# Redesigning a nanobody against an Acinetobacter antitoxin-like protein

The target was an Antitoxin Xre/MbcA/ParS-like toxin-binding domain-containing protein from Acinetobacter: MNNETDISKSQVLAIAIFNLAEQLQLQEFELALVLDLSKAELSSIINQKELEPDTTAGKRAITLINIYQALFSLTGGDLSWMRQFINSPNKLLDEQTPRSLIQTEHGLSAVLRLLGRLQPH

The starting binder was a nanobody of 118 residues: EVQLVESGGGLVQPGGSLTLSCAASGFTIDRYLMAWYRQAPGKKRELVAGVYFNRPLYYMDSVKGRFTISRDNAKNSVYLQMNSLRAEDTAVYYCAAYDLPSINNQYWGQGTLVTVSS

Folding the sequences together gives this model.
């Protein structure tokens, strides 16, 4: 695999995660927590438009993308309903919001698992 | 077998328009990030535009307002409408597909040549 193919994965991951954060109305400091990055590290990725998939931040970004895809499927892509889901306390998450949970690795996994079980069959 | 096949390239005058098409087979594009890249001779391949689901995510600065990416899931195809073409848009244009949840599953077309010349 050549370097251009590897860079292309990093580019598309970056543009996807920044756009998805905007759609879900995550503030920049919240996205930094989701990705386990400092403010400076996130700023660097924003400027370079490259996020390496095989890093902690890359893997957490992929998980958020999976959450987005599951939400999109569940809601038919209705941004208002998707935003309401992430902002609402949920009994199956011990009355926590997906928005707060995605800021930790365990919480990201928990939200993804919940959404997977909610998908239509 | 997975394939992405680009078409619509050709010779066009500055200021002209072309529509590039990318037809996918062997998979459905609906959940893929679909992208157009271009590569001019002697230059690195660059990301031109991307769309995820039915929302454009990205346009490079030099093409904003001139190029439009779109997709038609029923035809399993993605398009790049190129207007107000300039000499610097001359390149081979490649269609790419990314299964973002896996990130390791990506496909590329073989490219279509766009030449913008007087």
């Amino acid at each position: 695999m050549n370097n251009e193919t590897d860079i292309s994965k990093s580019q598309v991951l970056a543009i996807a995660i920044f756009n998805l954060a905007e759609q879900l109305q995550l503030q920049e400091f919240e996205l930094a927590l989701v990705l386990d990055l400092s403010k400076a590290e996130l700023s660097s990725i924003i400027n370079q438009k490259e996020l390496e998939p095989d890093t902690t931040a890359g893997k957490r970004a992929i998980t958020l993308i999976n959450i987005y895809q599951a939400l999109f499927s569940l809601t038919g892509g209705d941004l208002s309903w998707m935003r309401q889901f992430i902002n609402s306390p949920n009994k199956l998450l011990d009355e926590q919001t997906p928005r707060s949970l995605i800021q930790t690795e365990h919480g990201l996994s928990a939200v993804l698992r919940l959404l997977g079980r909610l998908q239509p069959h | 077998e997975v394939q992405l096949v680009e078409s619509g390239g050709g010779l066009v005058q500055p200021g002209g328009s072309l529509t590039l098409s990318c037809a996918a087979s062997g998979f459905t594009i609906d959940r893929y990030l679909m992208a157009w890249y271009r590569q001019a001779p002697g230059k690195k391949r660059e990301l031109v535009a991307g769309v995820y689901f039915n929302r454009p995510l990205y346009y490079m600065d030099s093409v904003k307002g001139r190029f439009t990416i779109s997709r038609d899931n029923a035809k399993n195809s993605v398009y790049l409408q190129m207007n107000s073409l300039r000499a610097e848009d001359t390149a081979v244009y490649y269609c790419a597909a990314y299964d973002l949840p896996s990130i390791n599953n990506q496909y590329w077309g073989q490219g279509t040549l766009v030449t913008v010349s007087s």

The site was mostly helical, mixing nonpolar and aromatic target residues (V12, I15, A16, L20, I65, Y68, F72) with polar and charged ones (S8, K9, N19, N66, Q69). The binder met it with its three variable loops, CDR1 to CDR3, and part of its framework. Numbering runs sequentially along each chain rather than by an antibody scheme. All structures and outcomes here were computed, not measured.

1. With Y98L+L100I, both in CDR3, predicted binding was far worse than that of the starting design. Y98 had hydrogen-bonded to target S8 and lain against S8, K9 and V12, whereas L98 met target I7 and V12 without that bond. I100 kept target I65 and added V12 and A16, but binder L33 lost target V12. Either replacement could have been responsible.

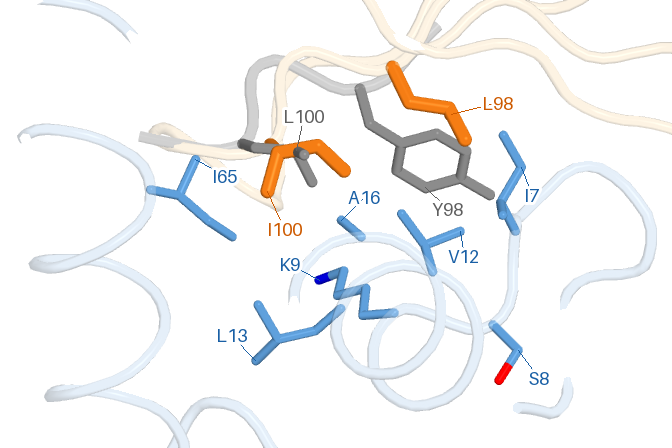
Y98L+L100I near target S8, V12 and I65, with old side chains in gray, new ones in orange and target residues in blue. Dashes in these pictures mark polar contacts in a single prediction; some don't hold up in repeat predictions, and the text doesn't count them.

2. Once the binder acquired P101L, the complex was predicted to be more stable. In CDR3, proline had rested against target N66, while leucine also reached I65 and Q69. The longer nonpolar side chain probably covered this helix better. The replacement was carried forward.

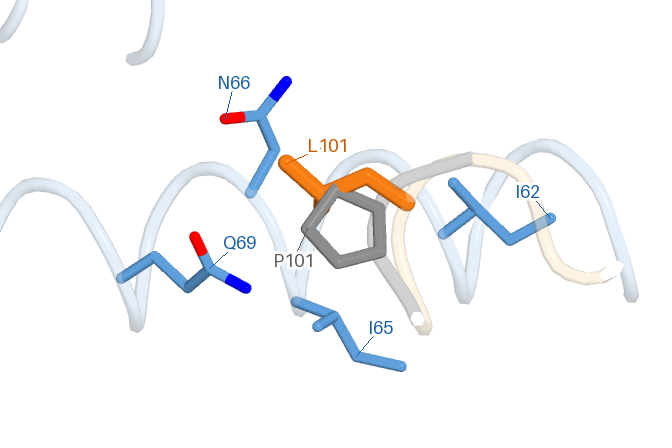
P101L beside target I62, I65, N66 and Q69.

3. The Y52W+Y98G candidate was predicted to bind far more loosely than the best design so far. Y52, in CDR2, had touched target L20, I65 and Y68 and hydrogen-bonded to Q69. Tryptophan added bulk there, while glycine removed the ring covering target V12. The binder could not be placed reliably, so its new contacts were unknown.

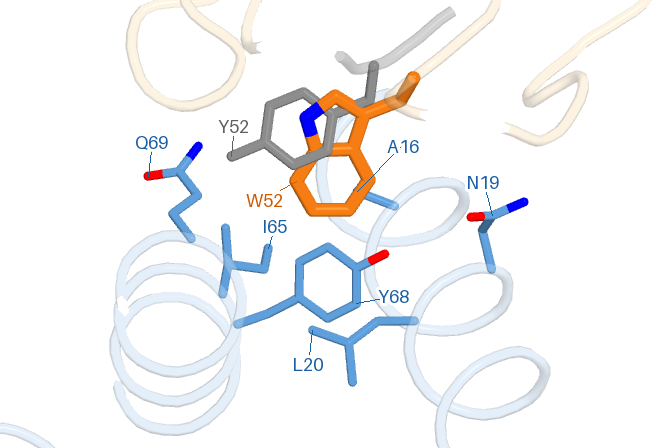
Y52W with target L20, I65, Y68 and Q69.

4. After R31S+P56Q, modelled binding was much worse than that of the best design so far. R31, in CDR1, had hydrogen-bonded to target Q69, and P56, in CDR2, had only grazed target N19. Serine may have been too short, or proline may have shaped its loop, but no trustworthy arrangement emerged to settle the matter.

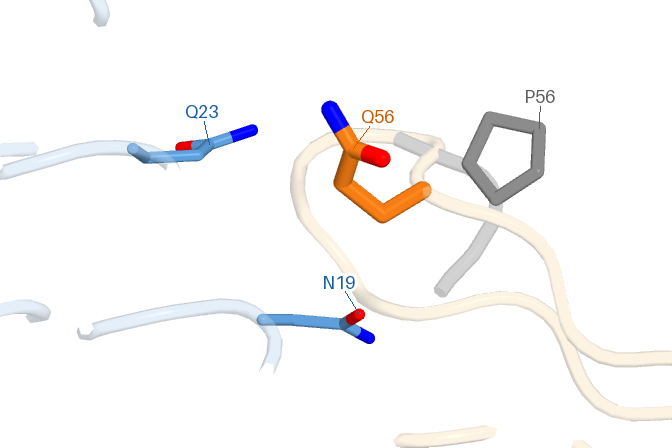
P56Q with target N19 and Q23.

5. Given R55L+Y98N, the complex was expected to be far less stable. R55, in CDR2, had hydrogen-bonded to target Y68 and the backbone of G77, which a leucine side chain cannot do. Asparagine at binder position 98 lacked tyrosine's broad face. The binder's position was uncertain, and the two effects could not be separated.

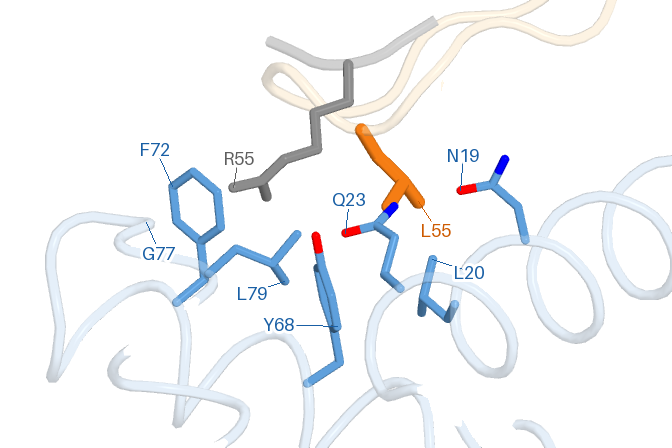
R55L laid onto the earlier design's pose, with target Y68, F72 and G77.

6. As for Y98G alone, the binder was predicted to hold the target far more loosely. Glycine left no side chain to meet target S8, K9 and V12, and again no dependable placement emerged. This replacement could by itself have accounted for candidate 3, leaving the effect of Y52W unresolved.

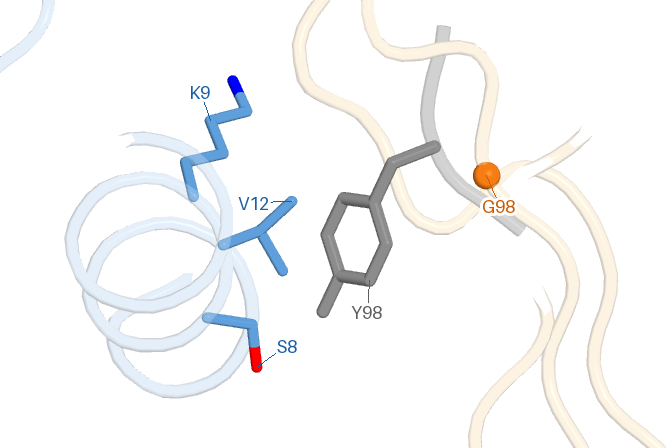
Y98G with target S8, K9 and V12.

7. Predicted binding after N54D+Y98F was better than that of the best design so far, and both replacements were kept. F98 still lay against target S8 and V12, although the hydrogen bond and the K9 contact were gone. In CDR2, D54 settled against target F72, which asparagine had only brushed, and framework Y37 gained a hydrogen bond to target Q11. Neither replacement could be credited alone, but the variants at binder position 98 suggested that the aromatic ring mattered more than its hydroxyl.

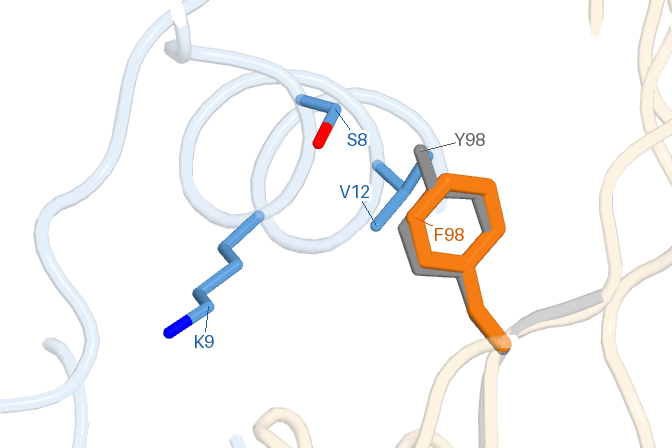
Y98F beside target S8, K9 and V12.

8. With L101R, the modelled complex became less stable. Arginine kept target N66 and Q69, even hydrogen-bonding to the latter, but gave up I65. Binder Y37 also lost its bond to target Q11. Of the three residues tried here, only leucine packed against target I65, which plausibly explained its advantage. L101 stayed.

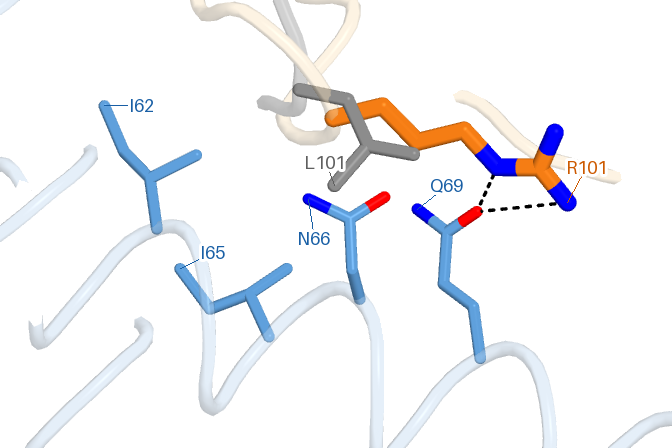
L101R beside target I65, N66 and Q69.

9. The F53L+L57I candidate was predicted to bind more tightly and became the best design so far. In CDR2, L53 retained target Y68 and F72 but released Q69. I57 added target I15, a natural partner for a branched nonpolar side chain, while keeping A16 and a backbone hydrogen bond to N19. Elsewhere, framework R45 gained a salt bridge with target E4, and binder R55 lost its hydrogen bonds. The gain belonged to the pair, since neither replacement was tried alone.

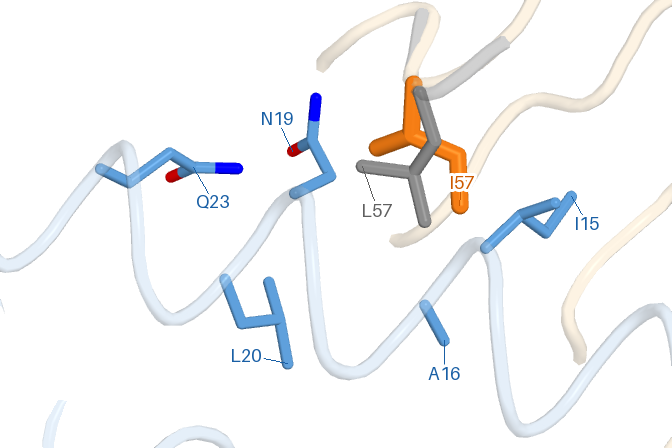
L57I beside target I15, A16 and N19.

10. After R31Y+N104D, computed binding was on par with that of the best design so far. Y31 leaned on target Q69 as arginine had. In CDR3, D104 turned a hydrogen bond with target K9 into a salt bridge, perhaps gaining little because charged groups must shed water to pair. Neither replacement was kept.

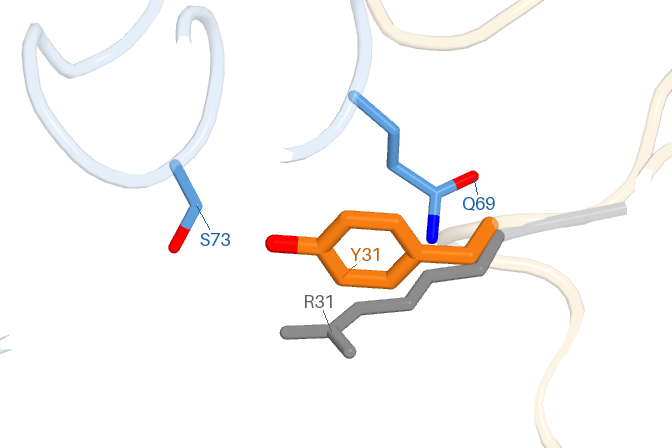
R31Y beside target Q69 and S73.

11. Once the binder took on Y52I+L101P, the complex was predicted to be much less stable. Y52 had covered target L20 and I65 and hydrogen-bonded to Q69, but isoleucine only skimmed A16, L20 and Y68. Proline undid candidate 2 and lost target I65. Binder R55 regained its hydrogen bonds, apparently too little to offset the thinner packing in both loops.

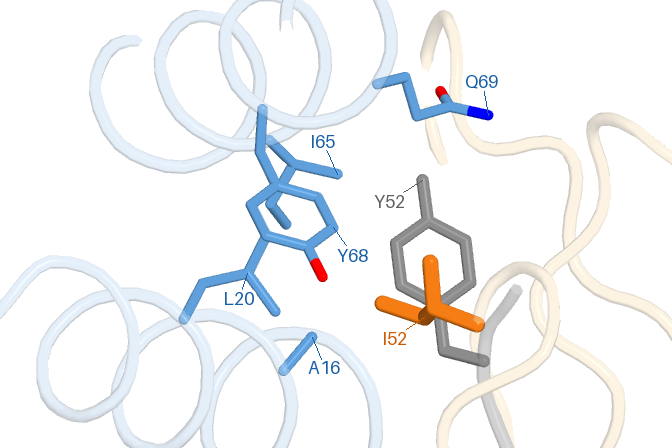
Y52I beside target L20, I65, Y68 and Q69.

12. Carrying R31Y+N105L, the binder was expected to bind much like the best design so far. Y31 again preserved the contact with target Q69, and position 105 in CDR3 had no lasting target contact as either asparagine or leucine. The pair was not adopted.

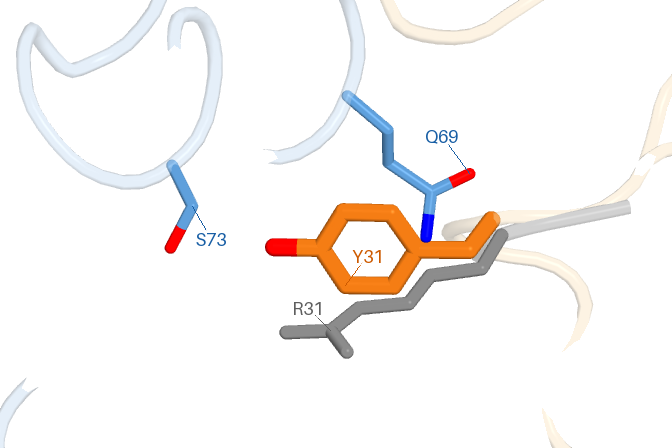
R31Y with target Q69 and S73.

13. Predicted binding with R55T+Y58V, both in CDR2, was far worse than that of the best design so far. Binder position 55 touched the target only lightly before and after, and V58 still met target I15. However, framework L47 lost target I15, and binder I57 lost target A16 and its backbone bond to N19. The smaller side chains may have let their neighbours shift, though which replacement mattered was unclear.

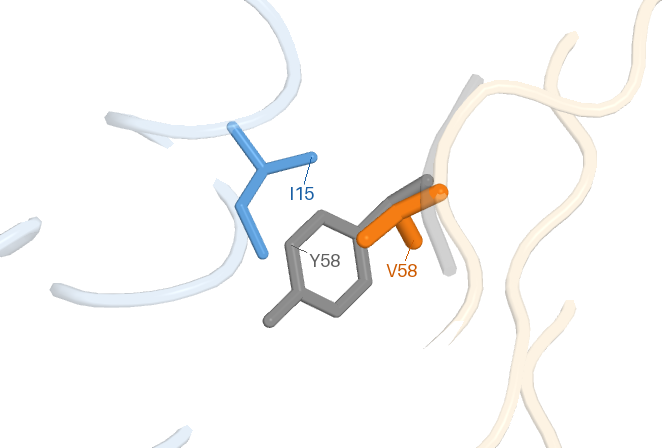
Y58V beside target I15.

14. With R31Y+N104G, the complex was computed to be about as stable as before. Y31 maintained the contact with target Q69, while G104 lost the hydrogen bond to target K9 and scarcely reached it. That bond therefore seemed to contribute little. The best design so far was unchanged.

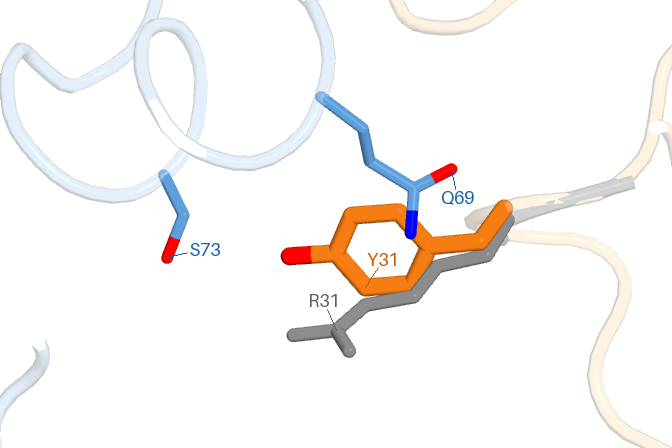
R31Y near target Q69 and S73.

15. The Y52T+N104D candidate was predicted to bind far more loosely. The small T52 made no persistent target contact, and binder R31, R45 and D54 lost target Q69, E4 and F72, respectively. D104 formed the same salt bridge to target K9 that had been tolerated in candidate 10, so losing the tyrosine was the likelier cause.

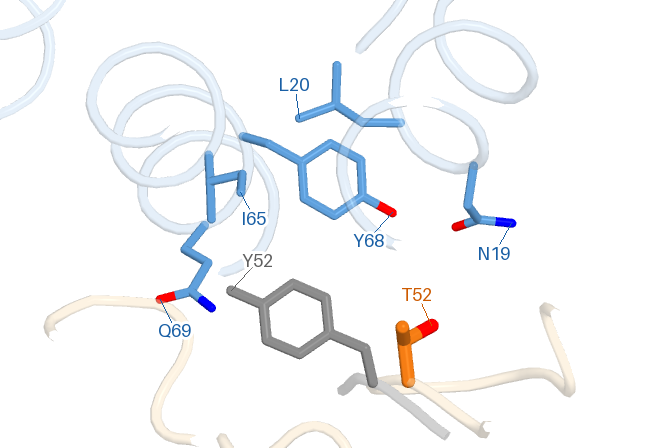
Y52T with target L20, I65, Y68 and Q69.

16. Modelled binding after R31Y+N105K roughly matched that of the best design so far. Y31 rested on target Q69, and K105, like leucine earlier, found no steady partner on the target. Neither replacement was carried forward.

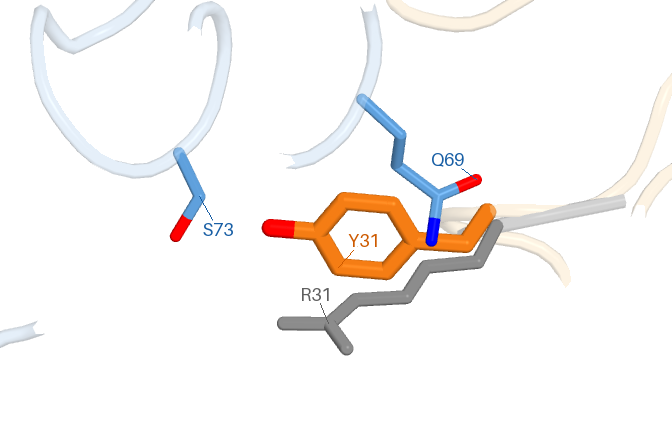
R31Y alongside target Q69 and S73.

17. Given N104W+Q106N, the complex was expected to remain about as stable. W104 only brushed target K9 where asparagine had hydrogen-bonded, and binder I103 lost its packing on that lysine. Position 106, also in CDR3, stayed in glancing contact with target T5 and K9. This stretch of loop appeared tolerant of change, and the pair was not kept.

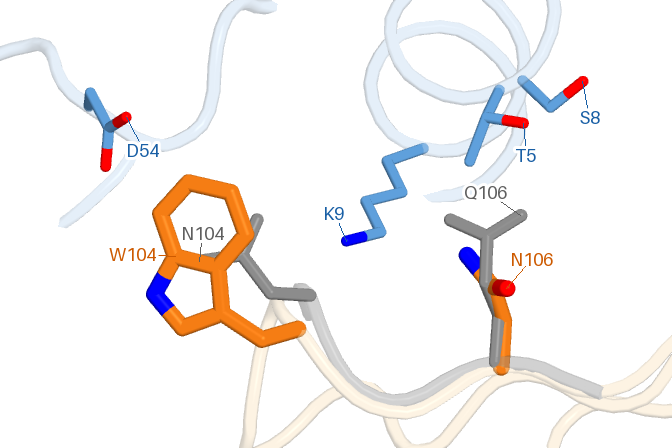
N104W+Q106N near target T5, S8 and K9.

The best design overall was candidate 9, which carried F53L+N54D+L57I+Y98F+P101L. Its interface was modelled with confidence, and its predicted binding was far better than that of the starting design.

Its sequence was: EVQLVESGGGLVQPGGSLTLSCAASGFTIDRYLMAWYRQAPGKKRELVAGVYLDRPIYYMDSVKGRFTISRDNAKNSVYLQMNSLRAEDTAVYYCAAFDLLSINNQYWGQGTLVTVSS

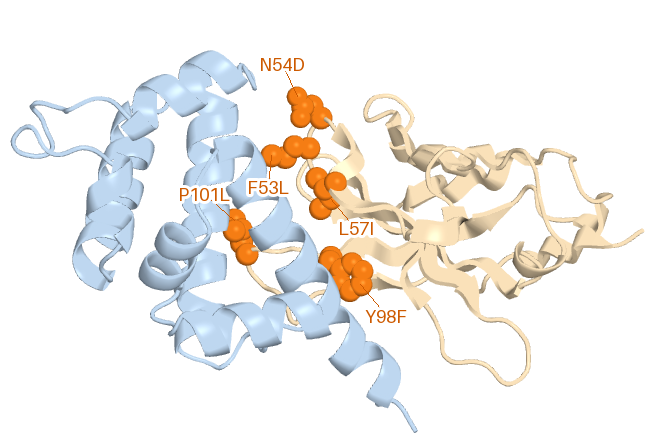
The whole final complex, with the target in pale blue, the binder in pale orange and side chains that differ from the start as orange spheres.

Against this target, the predictions favored broad nonpolar coverage of the helices, anchored by two aromatic binder residues. Position 98 suited phenylalanine or tyrosine over target S8 and V12. Position 52 suited tyrosine, which lay on target L20 and I65 while hydrogen-bonding to Q69. Leucine was preferred at binder position 101, against target I65 and N66. Binder L53 and D54 by target F72, and binder I57 along target I15, A16 and N19, were also favored, though only as parts of paired replacements.

The predictions disfavored glycine at binder position 98 and proline or arginine at 101. Every candidate that lost the ring at 98 or replaced Y52 fared far worse, as did R31S+P56Q and R55T+Y58V, although most of this evidence came from pairs. Binder positions 104 to 106 tolerated the replacements tried without benefiting, and an added hydrogen bond or salt bridge did not make up for lost packing on target I65.